Engineer: The target is UPF0102 protein Ssed_4252.

Target sequence: MMDNNEPISAEHGQAGENLAMNYLLEQGLTFIERNVRFKFGEIDLVMKNGKEWIFVEVKYRSKSQYGGAINALSSGQIKRLRRAAEHYMQLNNIDAICRFDLIAVDAGQIQWLPNAF

Starting minibinder sequence: MISAKEFIGKVRKLFNEYSAKAREVVEKYPPEEAEKRLKEIEREFNEKLEEIAKQANPEWADQYTKDQKDNMEMLLRQLLRLKRKQ

Folding the sequences together gives this model.
């Protein structure tokens, strides 16, 4: 007997992050780590494609089109994510190519922007 | 003016094209020659990126454009550094 359907609002963040991760796995990326937090910034998802390391920001949008998604990230947020990724790579002795991707989750739908920032 | 979606698509295509060119350069040439060719790749990428950006609304395109220039610079620096370690 199935009773509990999709959560409505409070779990959209976790459900959206799970959707983003599963989507990227289906695209052939390898999952490494999630919710990496430092005092100066954080990384939502750490993925790999071959030898390339991919740091992913997951954003939840309910209203905006692509133009709104681009404007959703301030230059400050971008700088903090880049700094967090640099520190992550230093801590784990990673000397490899990296990039930054954006996943926008809107009503369960995924928009994947490789090299978004 | 082109839409945000169209702008992003054009920029992604450009970035992938120049990323492929850069990877070929570090594969084919020794480090000193590779560095020269990577600088030219960056210049050409930035020029073509600006041409696309002129077609878009600067209020949101300017930051994305700057980010893509930074992404290309970072990629090229990483490629050259790894090349020199060999």
């Amino acid at each position: 007997m199935m009773d509990n359907n999709e959560p409505i609002s409070a779990e959209h963040g976790q459900a959206g992050e799970n959707l983003a991760m599963n989507y990227l796995l289906e695209q052939g990326l390898t999952f490494i780590e999630r919710n990496v937090r430092f005092k100066f910034g954080e990384i939502d998802l750490v993925m790999k494609n071959g030898k390339e390391w991919i740091f992913v920001e997951v954003k939840y949008r309910s209203k905006s089109q692509y133009g709104g998604a681009i404007n959703a990230l301030s230059s400050g947020q971008i700088k903090r994510l880049r700094r967090a990724a640099e520190h992550y790579m230093q801590l784990n002795n990673i000397d490899a190519i990296c990039r930054f991707d954006l996943i926008a989750v809107d009503a369960g739908q995924i928009q994947w922007l490789p090299n978004a920032f | 003016m082109i839409s945000a979606k169209e702008f992003i698509g054009k920029v992604r295509k450009l970035f992938n094209e120049y990323s492929a060119k850069a990877r070929e350069v570090v594969e084919k040439y020794p480090p000193e020659e590779a560095e020269k060719r990577l600088k030219e790749i960056e210049r050409e990428f930035n020029e073509k990126l600006e041409e696309i950006a002129k077609q878009a609304n600067p209020e949101w395109a300017d930051q994305y454009t700057k980010d893509q220039k930074d992404n290309m610079e970072m990629l090229l620096r990483q490629l050259l550094r790894l090349k020199r370690k060999q």

All structures and binding effects here are computed predictions, not measurements.

Binder residues Arg81 and Lys85, on helix 3, both form salt bridges with target Asp95. Can Arg81Leu with Lys85Phe be regarded as beneficial?

Analyst: No, the pair is predicted to be detrimental, and no reliable pose emerges. Hydrophobic side chains probably make poor partners for that carboxylate.

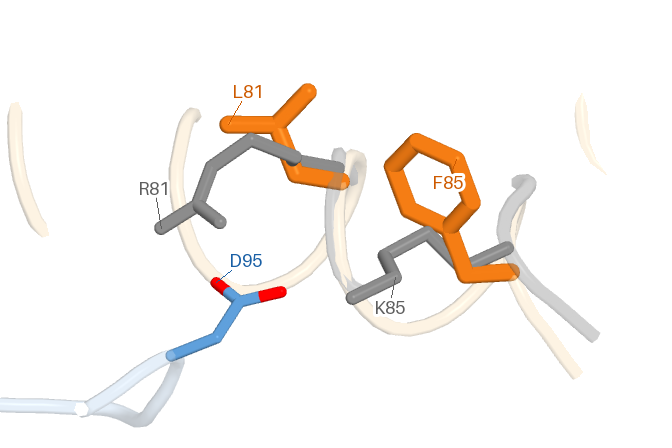
Arg81Leu and Lys85Phe overlaid on the earlier pose, with old side chains gray, new ones orange and target Asp95 blue. The close-ups each come from a single predicted structure, whose polar contacts are dashed; only those that persist from model to model count as bonds in the text.

Engineer: On the same helix, Leu79 touches target Ile97, and Leu82 touches target Asp95, Ala96 and Ile97. How do Leu79Met and Leu82Met affect recognition?

Analyst: Predicted recognition suffers, and the binder's placement is uncertain. Flexible methionines may fit this loop less snugly than branched leucines.

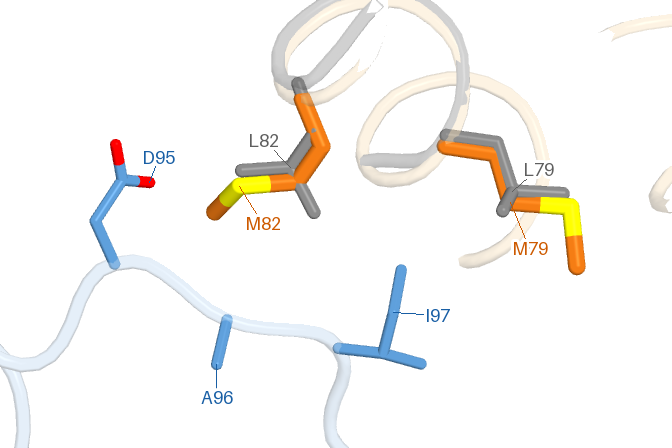
Leu79Met and Leu82Met on the earlier pose, beside target Asp95, Ala96 and Ile97.

Engineer: Phe15, on binder helix 1, rests against target Asn115, while Asp70, on helix 3, grazes target Arg82. Is Phe15Tyr with Asp70Ala an improvement?

Analyst: No, it's a predicted step backward. Without a dependable pose, I can't explain it through contacts or blame either substitution.

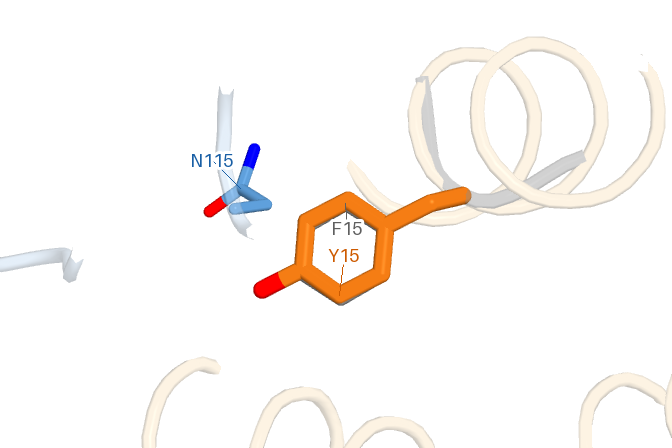
Phe15Tyr on the earlier pose, beside target Asn115.

Engineer: Are Phe15Ala and Arg81Asn beneficial, at the contacts with target Asn115 and Asp95?

Analyst: No, they are modelled as detrimental, with no convincing pose. Losing the ring's packing, the positive charge or both could be responsible.

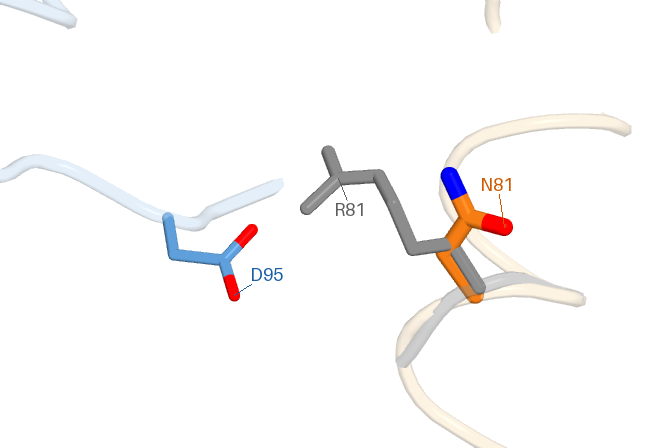
Arg81Asn on the earlier pose, beside target Asp95.

Engineer: Ala4, on binder helix 1, touches target Tyr66. What does Ala4Asn do alongside Asp70Trp, near target Arg82?

Analyst: Recognition is expected to suffer, and the bound arrangement is unclear. Tryptophan might crowd the interface, but its effect isn't isolated.

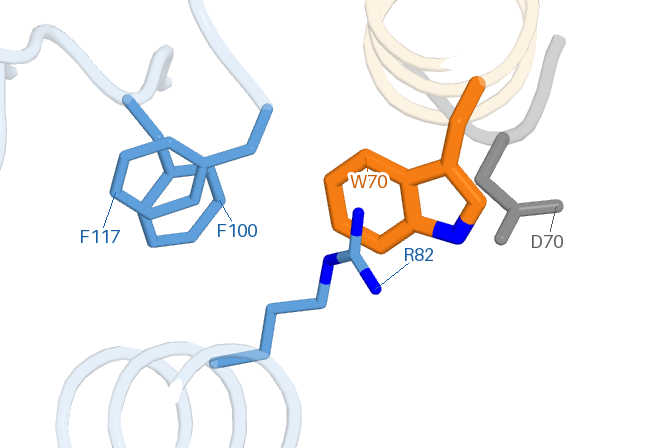
Asp70Trp with target Arg82, Phe100 and Phe117.

Engineer: Binder Asn71, on helix 3, hydrogen-bonds to target Arg82 and the backbone of target Asn115 and Phe117, also packing against the latter. Does Asn71Arg improve on the current lead?

Analyst: No, it's a computed step backward, without a trustworthy pose. Arginine may be too long here, and target Arg82 could repel it.

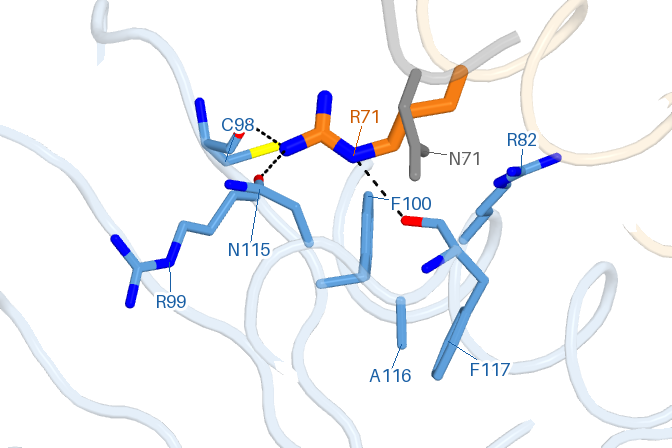
Asn71Arg with target residues including Arg82, Asn115 and Phe117.

Engineer: Arg12, on binder helix 1, lies against target Pro114. Is Arg12Phe beneficial together with Asn71His at that hydrogen-bonding site?

Analyst: No, the prediction is detrimental, and the pose is unsettled. A rigid ring may fit poorly at either position.

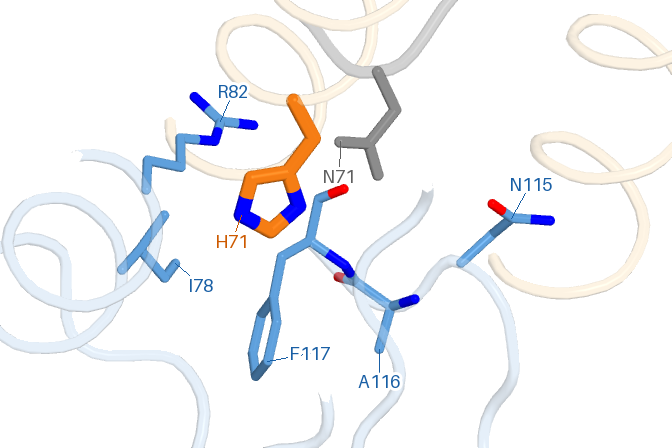
Asn71His with target residues including Arg82, Asn115 and Phe117.

Engineer: Glu59, on binder helix 3, only brushes the target's Asn71. How does Glu59Ala affect recognition?

Analyst: Predicted recognition suffers, with no reliable placement. So marginal a contact doesn't explain the loss.

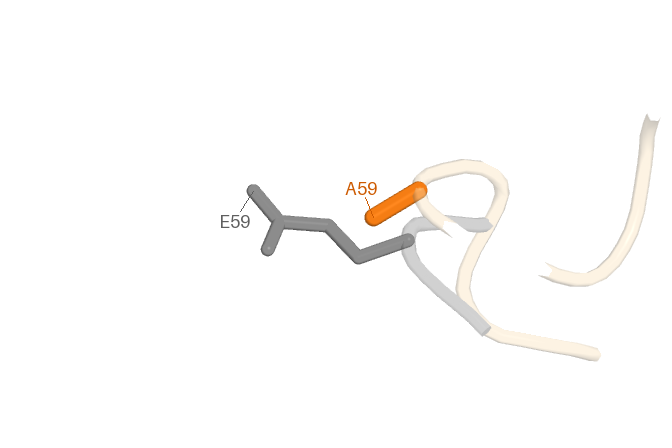
Glu59Ala, with no target residue close enough to draw.

Engineer: Ile8, on binder helix 1, sits against target Tyr66 and Ile70. Is Ile8Glu an improvement?

Analyst: No, it's modelled as a step backward. The pose is uncertain, but placing a charge against this hydrophobic patch is probably costly.

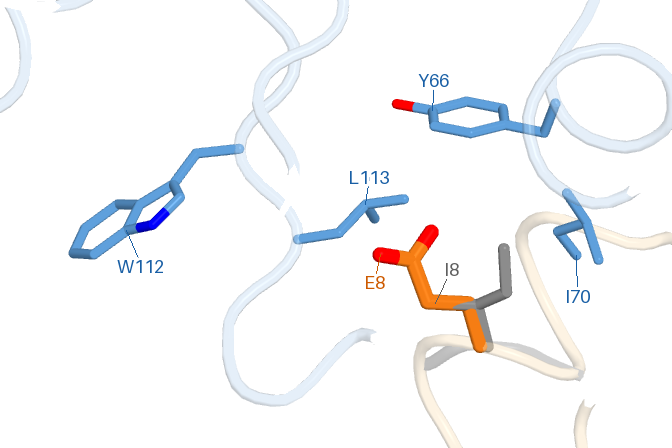
Ile8Glu on the earlier pose, with target Tyr66, Ile70, Trp112 and Leu113.

Engineer: On binder helix 3, Tyr64 contacts target Ile70 and Ala116, and Gln68 hydrogen-bonds to the backbone of target Asn115 and Ala116. Do Tyr64His and Gln68Asp benefit engagement?

Analyst: No, they are predicted to harm it, leaving no clear pose. Histidine offers less packing surface, and the shorter aspartate cannot donate hydrogen bonds; either could matter.

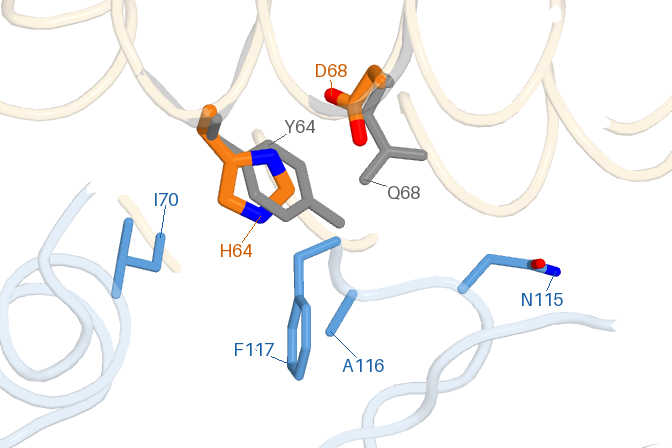
Tyr64His and Gln68Asp on the earlier pose, with target Ile70, Asn115, Ala116 and Phe117.

Engineer: What about Arg81Val alone, at the salt bridge to target Asp95?

Analyst: Computed recognition suffers, again without a dependable pose. All three variants lacking this arginine fare worse, suggesting that its charge pairing matters. The starting design remains the current lead.

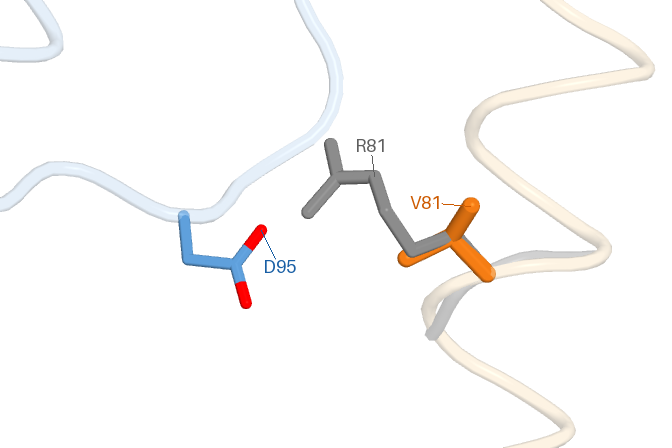
Arg81Val on the earlier pose, beside target Asp95.

Engineer: Asp67, on binder helix 3, leans on target Phe117. Is Asp67Asn an improvement?

Analyst: Yes, a large predicted improvement, making this the current lead. Asn67 keeps that contact and hydrogen-bonds to the backbone of target Ala116, although binder Asn71 stops packing against target Phe117. A neutral amide can donate a hydrogen bond and is probably easier to bury than a carboxylate.

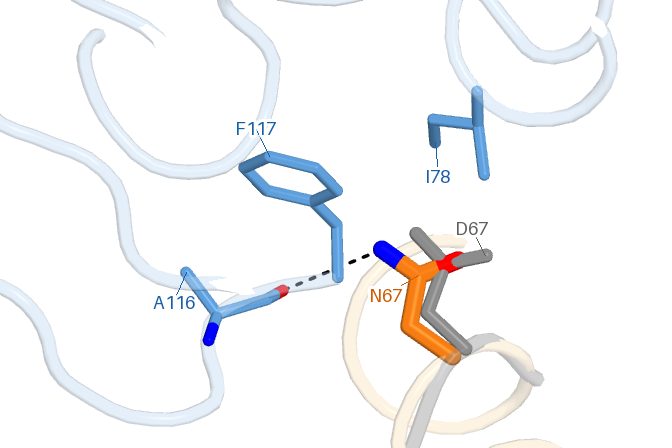
Asp67Asn with target Ile78, Ala116 and Phe117.

Engineer: How does recognition respond to Ala4Glu and Arg12Gln, where the old residues touch target Tyr66 and Pro114, respectively?

Analyst: It is predicted to improve, and both substitutions carry forward. Glu4 lies against target Gly67, Gly68 and Ile70, while Gln12 just grazes target Leu113 and Pro114. Binder Lys5 and Ile8 lose contact with target Tyr66. Glutamate's longer reach may suit that loop, though either substitution could supply the gain.

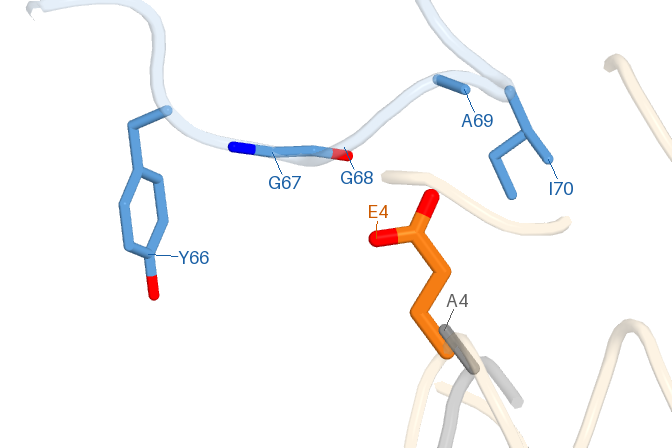
Ala4Glu with the target loop from Tyr66 to Ile70.

Engineer: Binder Glu4 and Asn67 hold those new contacts, and Tyr64 still meets target Ile70 and Ala116. Does combining Glu4Asn, Tyr64Phe and Asn67Lys improve on the current lead?

Analyst: No, it's a large predicted step backward. Asn4 only skims target Gln65 and Tyr66, and Phe64 keeps just target Ile70. Lys67 trades target Ala116 and Phe117 for Ile70 and Ile78. Binder Lys5 and Ile8 regain target Tyr66, but Ile8 loses target Ile70, and binder Gln63 loses target Ile78. A looser hold on both target loops may explain it, without implicating any single substitution.

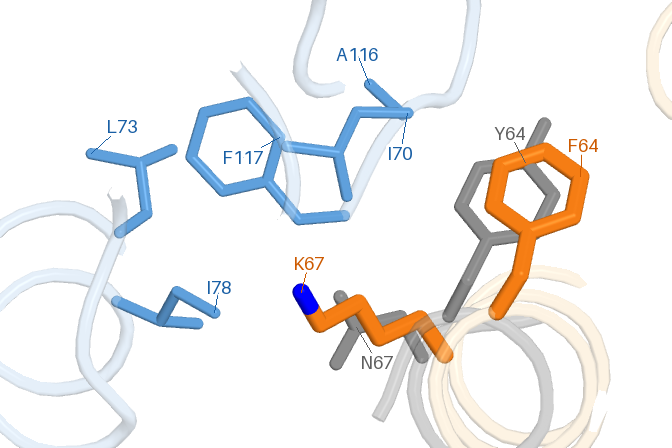
Asn67Lys and Tyr64Phe with target residues including Ile70, Ile78, Ala116 and Phe117.

Engineer: In the current lead, Ile8 touches target Ile70 and Leu113, and Leu82 covers target Asp95 through Ile97. Can Ile8Glu with Leu82Ala be considered beneficial?

Analyst: No, it is modelled as strongly detrimental. Glu8 keeps both neighbours, but Ala82 makes no lasting contact, and binder Gln63 loses target Ile78. Lost leucine packing and a charge among hydrophobic residues could both contribute; Ile8Glu alone also hurts the starting design.

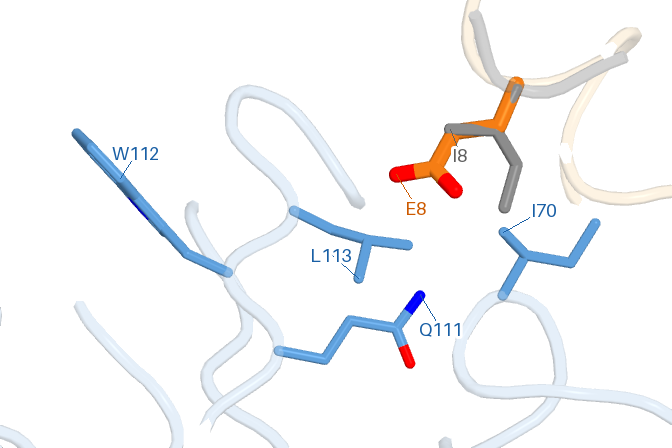
Ile8Glu with target Ile70, Gln111, Trp112 and Leu113.

Engineer: Binder Lys5, on helix 1, has no stable target contact. On helix 3, Trp60 touches target Ile70, and Asn71 hydrogen-bonds to target Arg82 and the backbone of target Asn115. How do Lys5Glu, Trp60Tyr and Asn71Val affect recognition?

Analyst: Predicted recognition improves, so all three are kept. Glu5 still lacks a steady partner, Tyr60 retains target Ile70, and Val71 nestles against target Asn115 and Phe117. Binder Glu4, Gln63 and Tyr64 lose packing against target Gly68, Ile78 and Ala116, respectively. The old asparagine's hydrogen bonds appear dispensable, and compact valine may fit where arginine and histidine are too bulky, though its contribution isn't isolated.

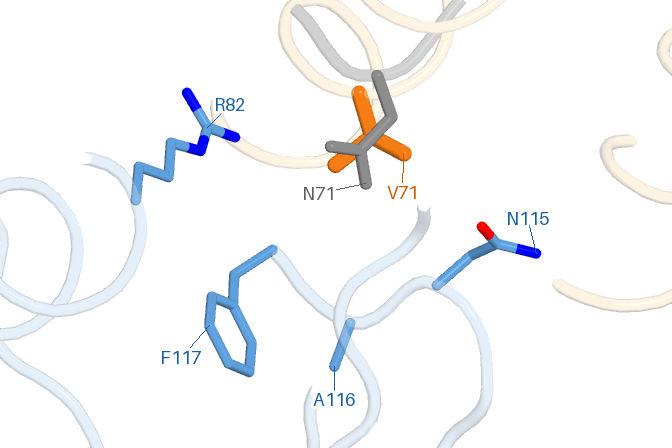
Asn71Val with target Arg82, Asn115, Ala116 and Phe117.

Engineer: Which design is best overall?

Analyst: That one, with far better predicted binding than the start. It carries Ala4Glu, Lys5Glu, Arg12Gln, Trp60Tyr, Asp67Asn and Asn71Val, and its interface is modelled with confidence.

Final sequence: MISEEEFIGKVQKLFNEYSAKAREVVEKYPPEEAEKRLKEIEREFNEKLEEIAKQANPEYADQYTKNQKDVMEMLLRQLLRLKRKQ

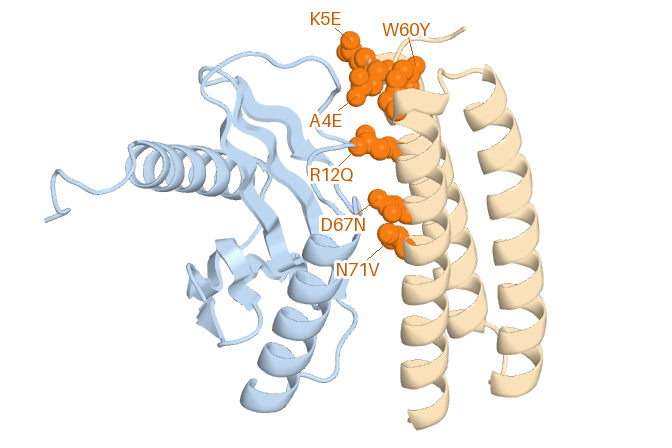
The final complex, with the target pale blue, the binder pale orange and side chains that differ from the start as orange spheres.

Engineer: What does this target want from a binder?

Analyst: The predictions favor hydrophobic and aromatic cover for target Ile70, supplied by binder Phe7, Ile8, Tyr60 and Tyr64. Binder Glu4 joins them and, in the final model, hydrogen-bonds to the backbone of target Gly68.

Near target Asn115 through Phe117, they favor neutral binder residues: Phe15 and compact Val71 for packing, and amides at 67 and 68. Asp67Asn is the only isolated gain, although its contacts aren't among those in the final model.

Further along helix 3, they favor Leu79 and Leu82 against target Ile97, and positive Arg81 and Lys85 beside target Asp95. Binder Arg23 pairs with target Glu52, Met74 contacts target Phe100, and Gln78 hydrogen-bonds to the backbone of target Cys98, but no trial tests these three.

The predictions argue against negative charge at binder positions 8 and 67, bulk at 71 and losing the positive charge at 81. Less directly, they also disfavor lysine at 67 and trimming Leu82.